User: The target is a transposase IS30-like HTH domain-containing protein, possibly just one domain of it, and the binder is a nanobody.

Target sequence: MDGYSYLTFNQRRKIEKLYGAGVRVADIAADTGRSVAAIYEELKRGYTGELDGNKRPKYSADVAQTTAQENIRRRGRRAAVR

Starting nanobody: QVQLVESGGGLAQAGGSLRLSCAASGRTSDIDMTAWFRQPPGKEREFVAAGMGSDGSTYYADSVKGRFTISRDNAKNTVYLQMNSLKPEDTAVYYCAADDRGRRGGGGPFDYWGQGTQVTVSS

In silico complex, binder last:
Amino acid sequence: MDGYSYLTFNQRRKIEKLYGAGVRVADIAADTGRSVAAIYEELKRGYTGELDGNKRPKYSADVAQTTAQENIRRRGRRAAVR
Amino acid sequence: QVQLVESGGGLAQAGGSLRLSCAASGRTSDIDMTAWFRQPPGKEREFVAAGMGSDGSTYYADSVKGRFTISRDNAKNTVYLQMNSLKPEDTAVYYCAADDRGRRGGGGPFDYWGQGTQVTVSS
């Protein structure tokens, strides 16, 4: 189920806009068809090291996409070794 | 370049209604998300509602859910906030904001902001 395992970059940009605006994580989860826990894991992947205007960890779709792609490459490299 | 102008603010009684308008002009084809924010007296600006042009999805702060409705008239490049069952705590300057889907990264989620319109709800 490859498409169901990964957020698209467009979905990450939507998460960035919604979360940055102050939309609740539960509503973002519903919008993306993901669990609340999955959205919090996504926010960690995109954490910039800064706080946003709501004193929450700031999320970047670009950072999250890079983190996710590197994780996939690491898994692929490990699988190919054998 | 996009310019946003809010209108429709004013004085309302508790339990009453107001309809805010956010008229967009300029290069409006690049807008995807339009949102409403408010700044109550002495408080930080807070999210109220947002609408996505691409898929029609809408989002609301818990404090306004069921009372406020965001809608869009694409022919007029105008987004509305219908505010029903108004409460004194809805008193604030209301701002509309819009993104620019042609821009990437870096800045906040909104590239354009209006000047704001005052809403005052008396008991």

How does this design sit?

Model: All structures and binding outcomes here come from computation, not experiment. Numbering runs sequentially along each chain, without an antibody scheme.

In CDR2, the binder's Met52, Asp55, Ser57 and Tyr59 gather around target Lys14. Framework Phe37 and Phe47 cover the target's Ala21 to Val23 stretch, while binder Asp62 and Lys65 pair with target Arg24 and Asp27. Binder Met33 in CDR1 and Asp99 in CDR3 meet target Lys17, and CDR3 also rests on target Gly20 and Ala21.

User: What happens with Gly106 to Pro in CDR3, where the glycine grazes target Lys58?

Model: The variant ranks about the same, so the parent sequence stays. The proline's backbone hydrogen-bonds to target Lys58, but binder Arg104 moves near the similarly charged target Arg13. The two effects may cancel.

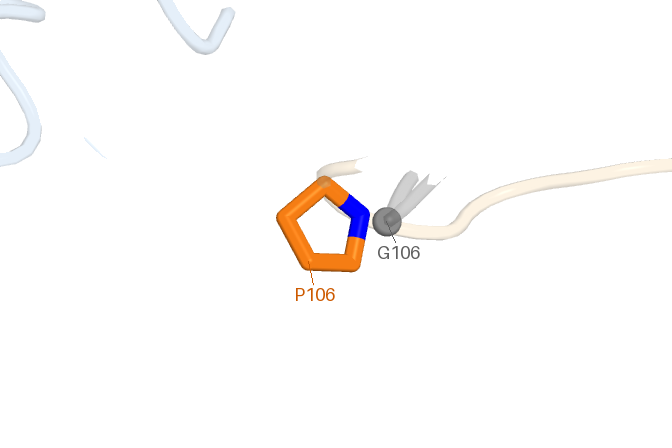
Gly106 to Pro, with no target residue near enough to draw; close-ups show the old side chain in gray, the new in orange and target residues in blue. In every panel, a dashed line is a polar contact in that particular model; the description keeps to bonds found in a majority of the models.

User: And Gly108 to Ser? That CDR3 glycine has no steady contact with the target.

Model: Computed binding goes up, and this becomes the parent sequence. The serine only brushes target Gly20. Binder Pro109 gains packing on target Ala21 as Phe37 loses it, and Arg104 again approaches target Arg13. These contacts hardly explain the gain; serine may limit the loop's flexibility.

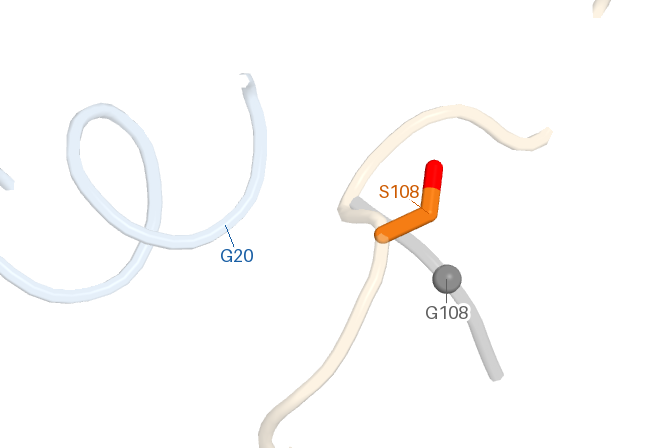
Gly108 to Ser beside target Gly20, with the old binder laid onto the new pose.

User: Binder Tyr59 hydrogen-bonds to target Lys14 and Asp31 and packs against Leu18, Val23 and Asp31. What about Tyr59 to Asp?

Model: It ranks far worse, and the complex can no longer be placed with confidence. Aspartate probably fails to replace the ring's hydrophobic packing, and it would bring negative charge toward target Asp31.

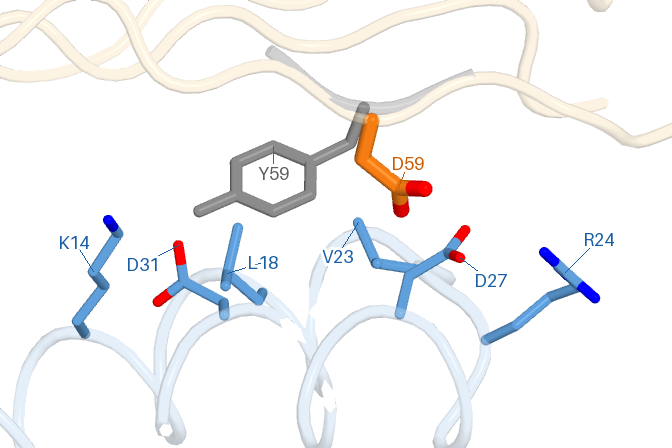
Tyr59 to Asp, laid onto the earlier design's pose, with target Lys14, Leu18, Val23, Arg24, Asp27 and Asp31.

User: How does Pro109 to Glu fare? The proline lies against target Lys17, Gly20 and Ala21.

Model: The modelled interface deteriorates. Glutamate finds no lasting partner, and the backbone hydrogen bond from binder Arg101 to target Arg13 disappears, though binder Ser108 gains one to the backbone of target Gly53. A compact ring likely suits this shallow surface better than a flexible, charged chain.

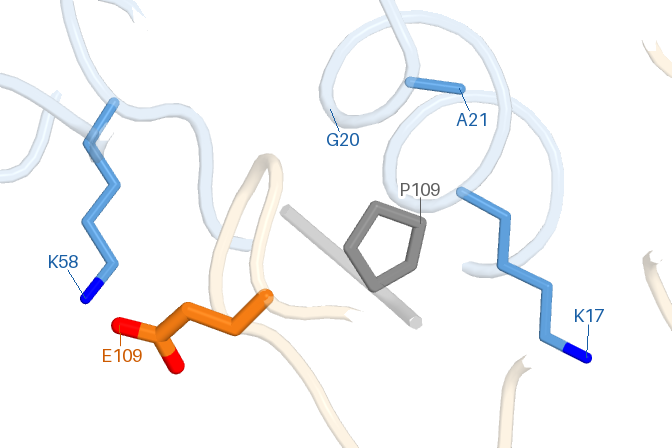
Pro109 to Glu, with target Lys17, Gly20, Ala21 and Lys58.

User: In CDR1, Asp32 forms a salt bridge with target Lys17 in the current parent sequence. What does Asp32 to Trp do?

Model: The variant is predicted to bind far more weakly, and no reliable pose emerges. Losing the charge pair and forcing in a bulky ring could both contribute, and this change cannot separate them.

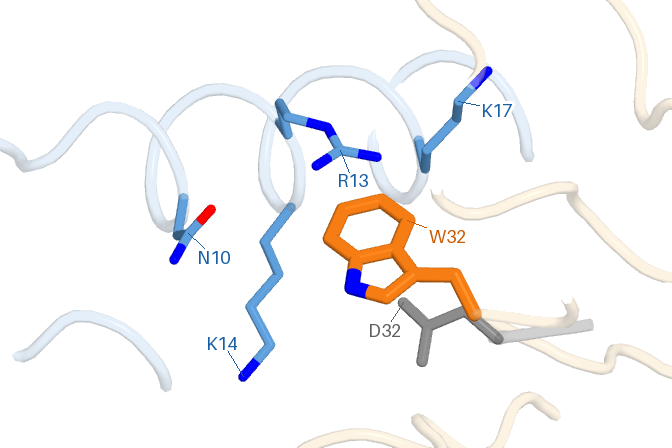
Asp32 to Trp, with target Asn10, Arg13, Lys14 and Lys17.

User: Binder Gly107 skims target Gly20 and Lys58. What about Gly107 to Asp?

Model: Computed binding is essentially unchanged. The aspartate makes only glancing contact with target Asp52 and Lys58. Binder Phe37 returns to target Ala21 and the Gly106 backbone hydrogen-bonds to target Lys58, without net benefit.

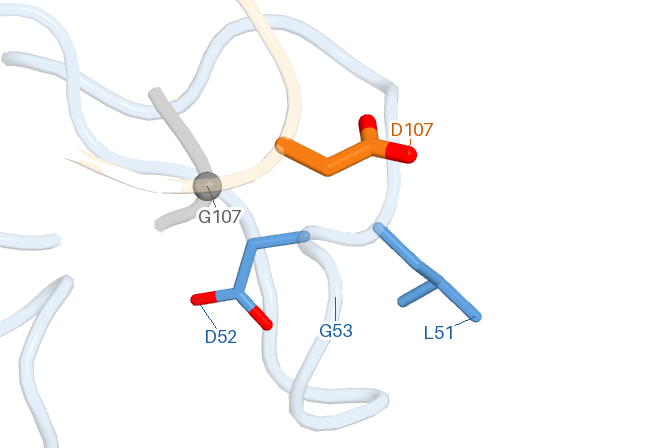
Gly107 to Asp, near target Leu51, Asp52 and Gly53.

User: And the opposite charge at that glycine, Gly107 to Arg?

Model: This also ranks level, leaving the parent sequence in place. Arginine packs on target Asp52 and hydrogen-bonds to its backbone, with a backbone-to-backbone bond to target Gly53. The bond from binder Gly106 to target Lys58 appears again. Since either charge is tolerated, the position probably lies at an exposed edge where extra contacts add little.

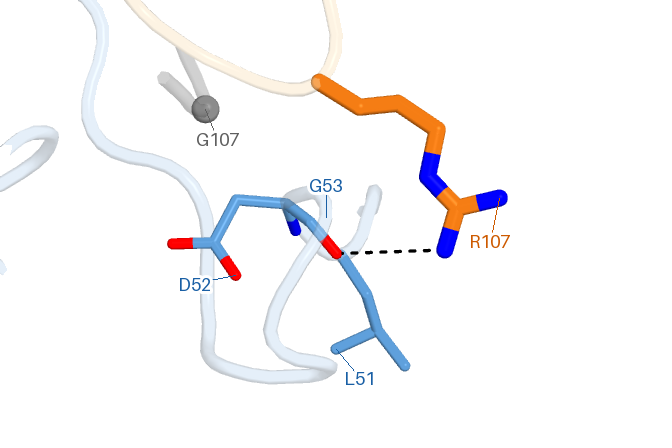
Gly107 to Arg, near target Leu51, Asp52 and Gly53.

User: Binder Phe110 rests on target Ala21. What happens with Phe110 to Leu?

Model: The modelled interface holds steady. Leucine hardly reaches target Ala21, but binder Phe37 and Phe47 gain packing there, perhaps compensating. Binder Arg104 loses its salt bridge with target Asp62.

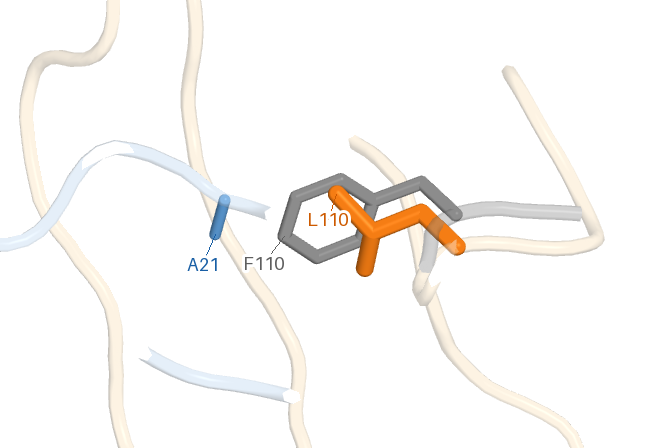
Phe110 to Leu, beside target Ala21.

User: What if that phenylalanine changes another way, Phe110 to Met?

Model: Little effect on affinity is expected, and neither replacement is kept. Methionine makes no consistent contact, while binder Phe37 packs on target Ala21 and binder Asp99 on target Lys17. The ring at 110 seems dispensable when other residues cover the alanine.

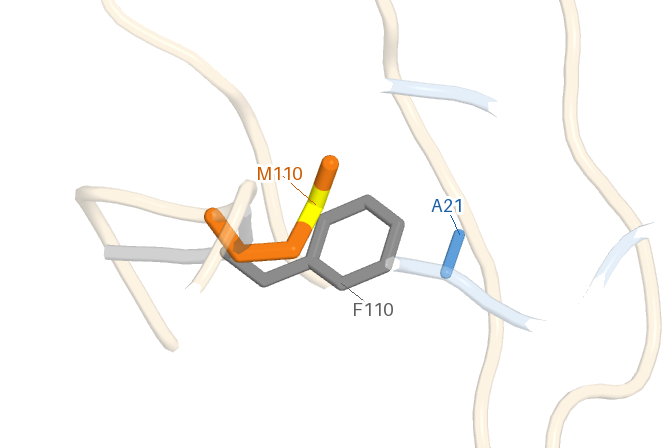
Phe110 to Met, beside target Ala21.

User: With Ser108 present, binder Gly106 lightly touches target Glu16, Lys58 and Tyr59. What does Gly106 to Pro do in this setting?

Model: It is predicted to bind more tightly and becomes the parent sequence. Proline now packs against target Thr48, Lys58 and Ser60. Binder Met33 gains target Ala21, Met52 shifts from target Lys14 to Lys17, and Arg101 loses its backbone bond to target Arg13.

The same change was neutral before Ser108, so the serine may position the loop where the ring can settle against the target. A neutral change can be worth revisiting once its neighbours differ.

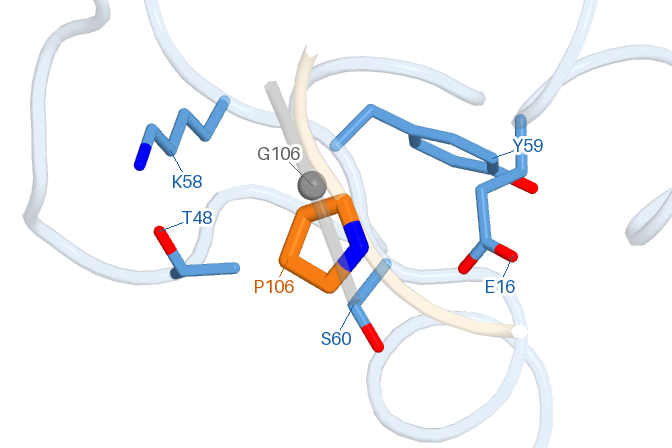
Gly106 to Pro, with target Glu16, Thr48, Lys58, Tyr59 and Ser60.

User: Next door, the backbone of binder Gly105 hydrogen-bonds to target Glu16. How about Gly105 to Ala?

Model: Computed binding goes down. The hydrogen bond is gone, and alanine only just touches target Glu16. Glycine likely permits a backbone shape or close approach that even a methyl group hinders.

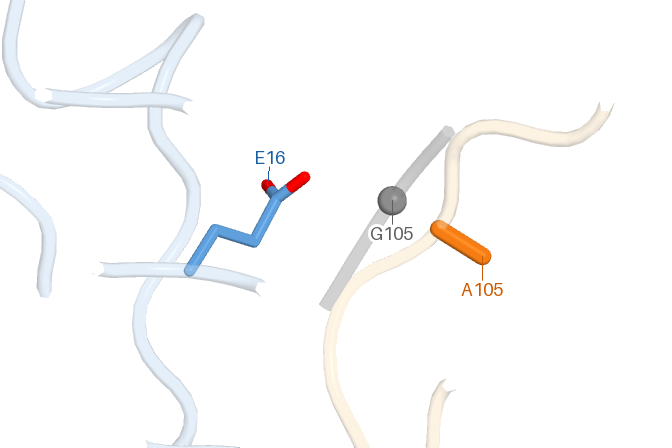
Gly105 to Ala, beside target Glu16.

User: Binder Arg104 packs against target Arg13, placing like charges together. What about Arg104 to Tyr?

Model: This change is expected to enhance affinity, and it joins the parent sequence. Tyrosine packs on target Arg13 and Lys17, and the backbones of binder Asp100 and Arg103 gain hydrogen bonds to that lysine. Binder Met52 returns to target Lys14, while Met52, Pro109 and the Asp32 salt bridge all let go of target Lys17.

The likely benefit is that repulsion disappears, while an aromatic ring lies well against long, positively charged side chains.

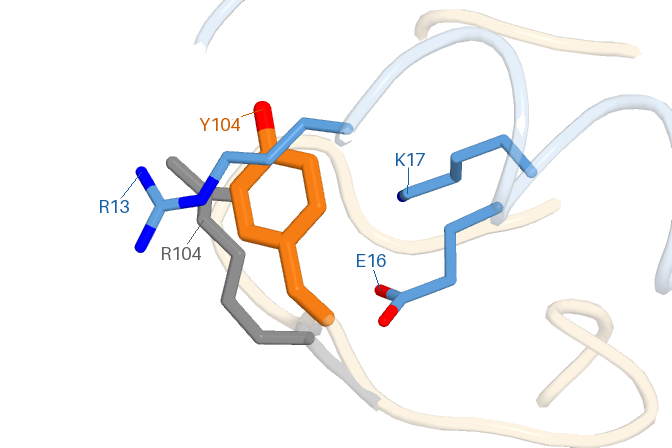
Arg104 to Tyr, with target Arg13, Glu16 and Lys17.

User: Binder Pro109 now sits on target Gly20 and Ala21. What does Pro109 to Arg give?

Model: The modelled interface deteriorates sharply. Arginine holds no stable contact, binder Met33 leaves target Ala21, and the Asp100 and Arg103 backbones lose target Lys17. Both charges fare poorly here, suggesting that the proline's fit and control of the loop are what matter.

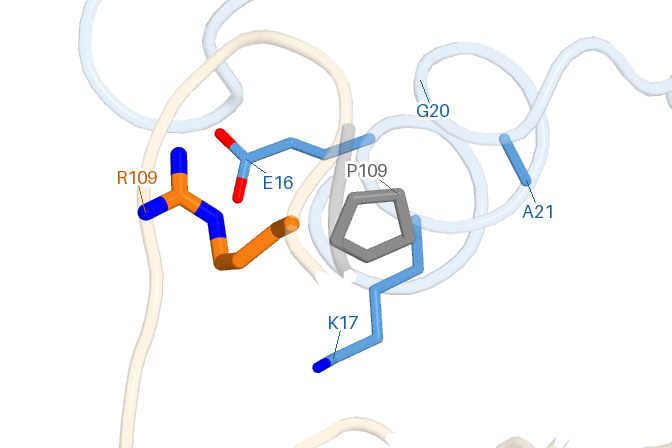
Pro109 to Arg, with target Glu16, Lys17, Gly20 and Ala21.

User: In CDR2, Ser57 now makes only faint contact with target Lys14 and Asp31. What about Ser57 to Asp?

Model: Computed binding falls steeply, with no dependable pose. Although aspartate might pair with target Lys14, it would also sit near target Asp31 and binder Asp55. Crowding of negative charges is a plausible cause.

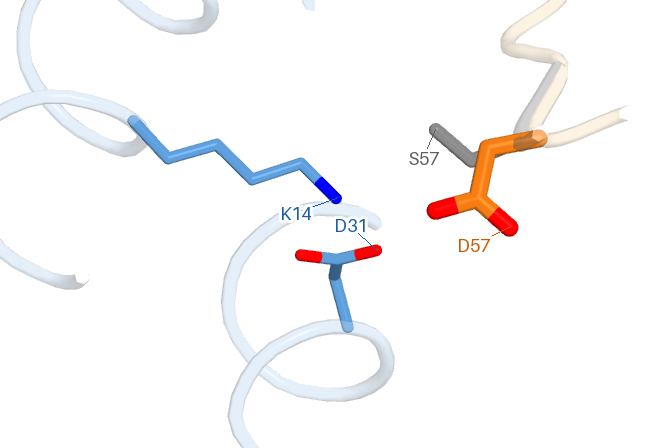
Ser57 to Asp, laid onto the earlier design's pose, with target Lys14 and Asp31.

User: Binder Arg101 just grazes target Lys17. How does Arg101 to Tyr compare?

Model: It ranks worse. Tyrosine touches target Lys17 just as lightly, so the contacts do not explain the drop. The swap that helps at 104 does not transfer to this position.

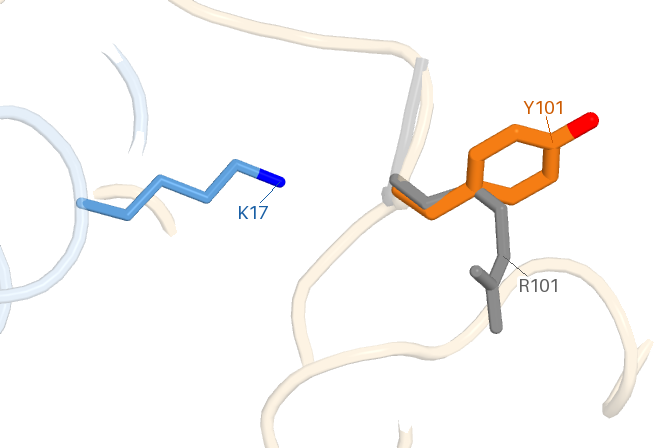
Arg101 to Tyr, beside target Lys17.

User: And Pro106 to Val, where the proline packs on target Thr48, Lys58 and Ser60?

Model: That is expected to reduce affinity greatly. Valine packs on the same residues, but the backbone of binder Arg103 loses its hydrogen bond to target Lys17. Proline probably contributes a backbone shape that similar hydrophobic bulk cannot supply.

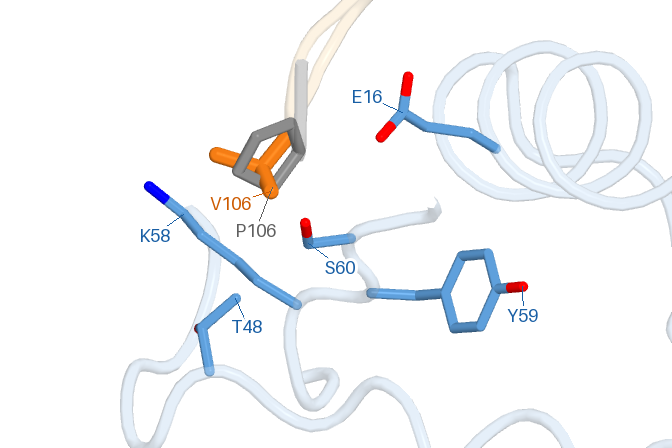
Pro106 to Val, with target Glu16, Thr48, Lys58, Tyr59 and Ser60.

User: Which design comes out best overall?

Model: The one carrying Gly108 to Ser, Gly106 to Pro and Arg104 to Tyr, all in CDR3. It ranks far better than the start, and its predicted interface is confident.

Final sequence: QVQLVESGGGLAQAGGSLRLSCAASGRTSDIDMTAWFRQPPGKEREFVAAGMGSDGSTYYADSVKGRFTISRDNAKNTVYLQMNSLKPEDTAVYYCAADDRGRYGPGSPFDYWGQGTQVTVSS

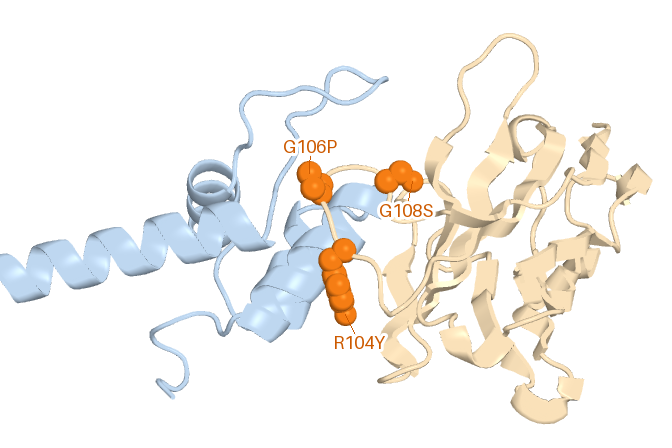
The whole final complex, with the target in pale blue, the binder in pale orange and the side chains that differ from the start as orange spheres.

User: What does this target want from a binder?

Model: The predictions favor an aromatic residue at binder position 59, where tyrosine covers target Leu18 and Val23 and hydrogen-bonds to Lys14 and Asp31, with a small, neutral serine nearby at 57. Binder Asp55, Asp99, Asp62 and Lys65 pair with target Lys14, Lys17, Arg24 and Asp27 respectively, though no variant tests them.

In CDR3, they favor a well-shaped loop: tyrosine at 104 against target Arg13 and Lys17, glycine at 105 for the backbone bond to target Glu16, proline at 106 supported by serine at 108, and proline at 109 on target Gly20 and Ala21. Binder positions 107 and 110 tolerate the replacements tried.

On the binder, the predictions argue against aspartate at 57 or 59, tryptophan at 32, tyrosine at 101, positive charge at 104, and replacing Gly105 or either of those prolines, even with a residue that reaches the same target surface.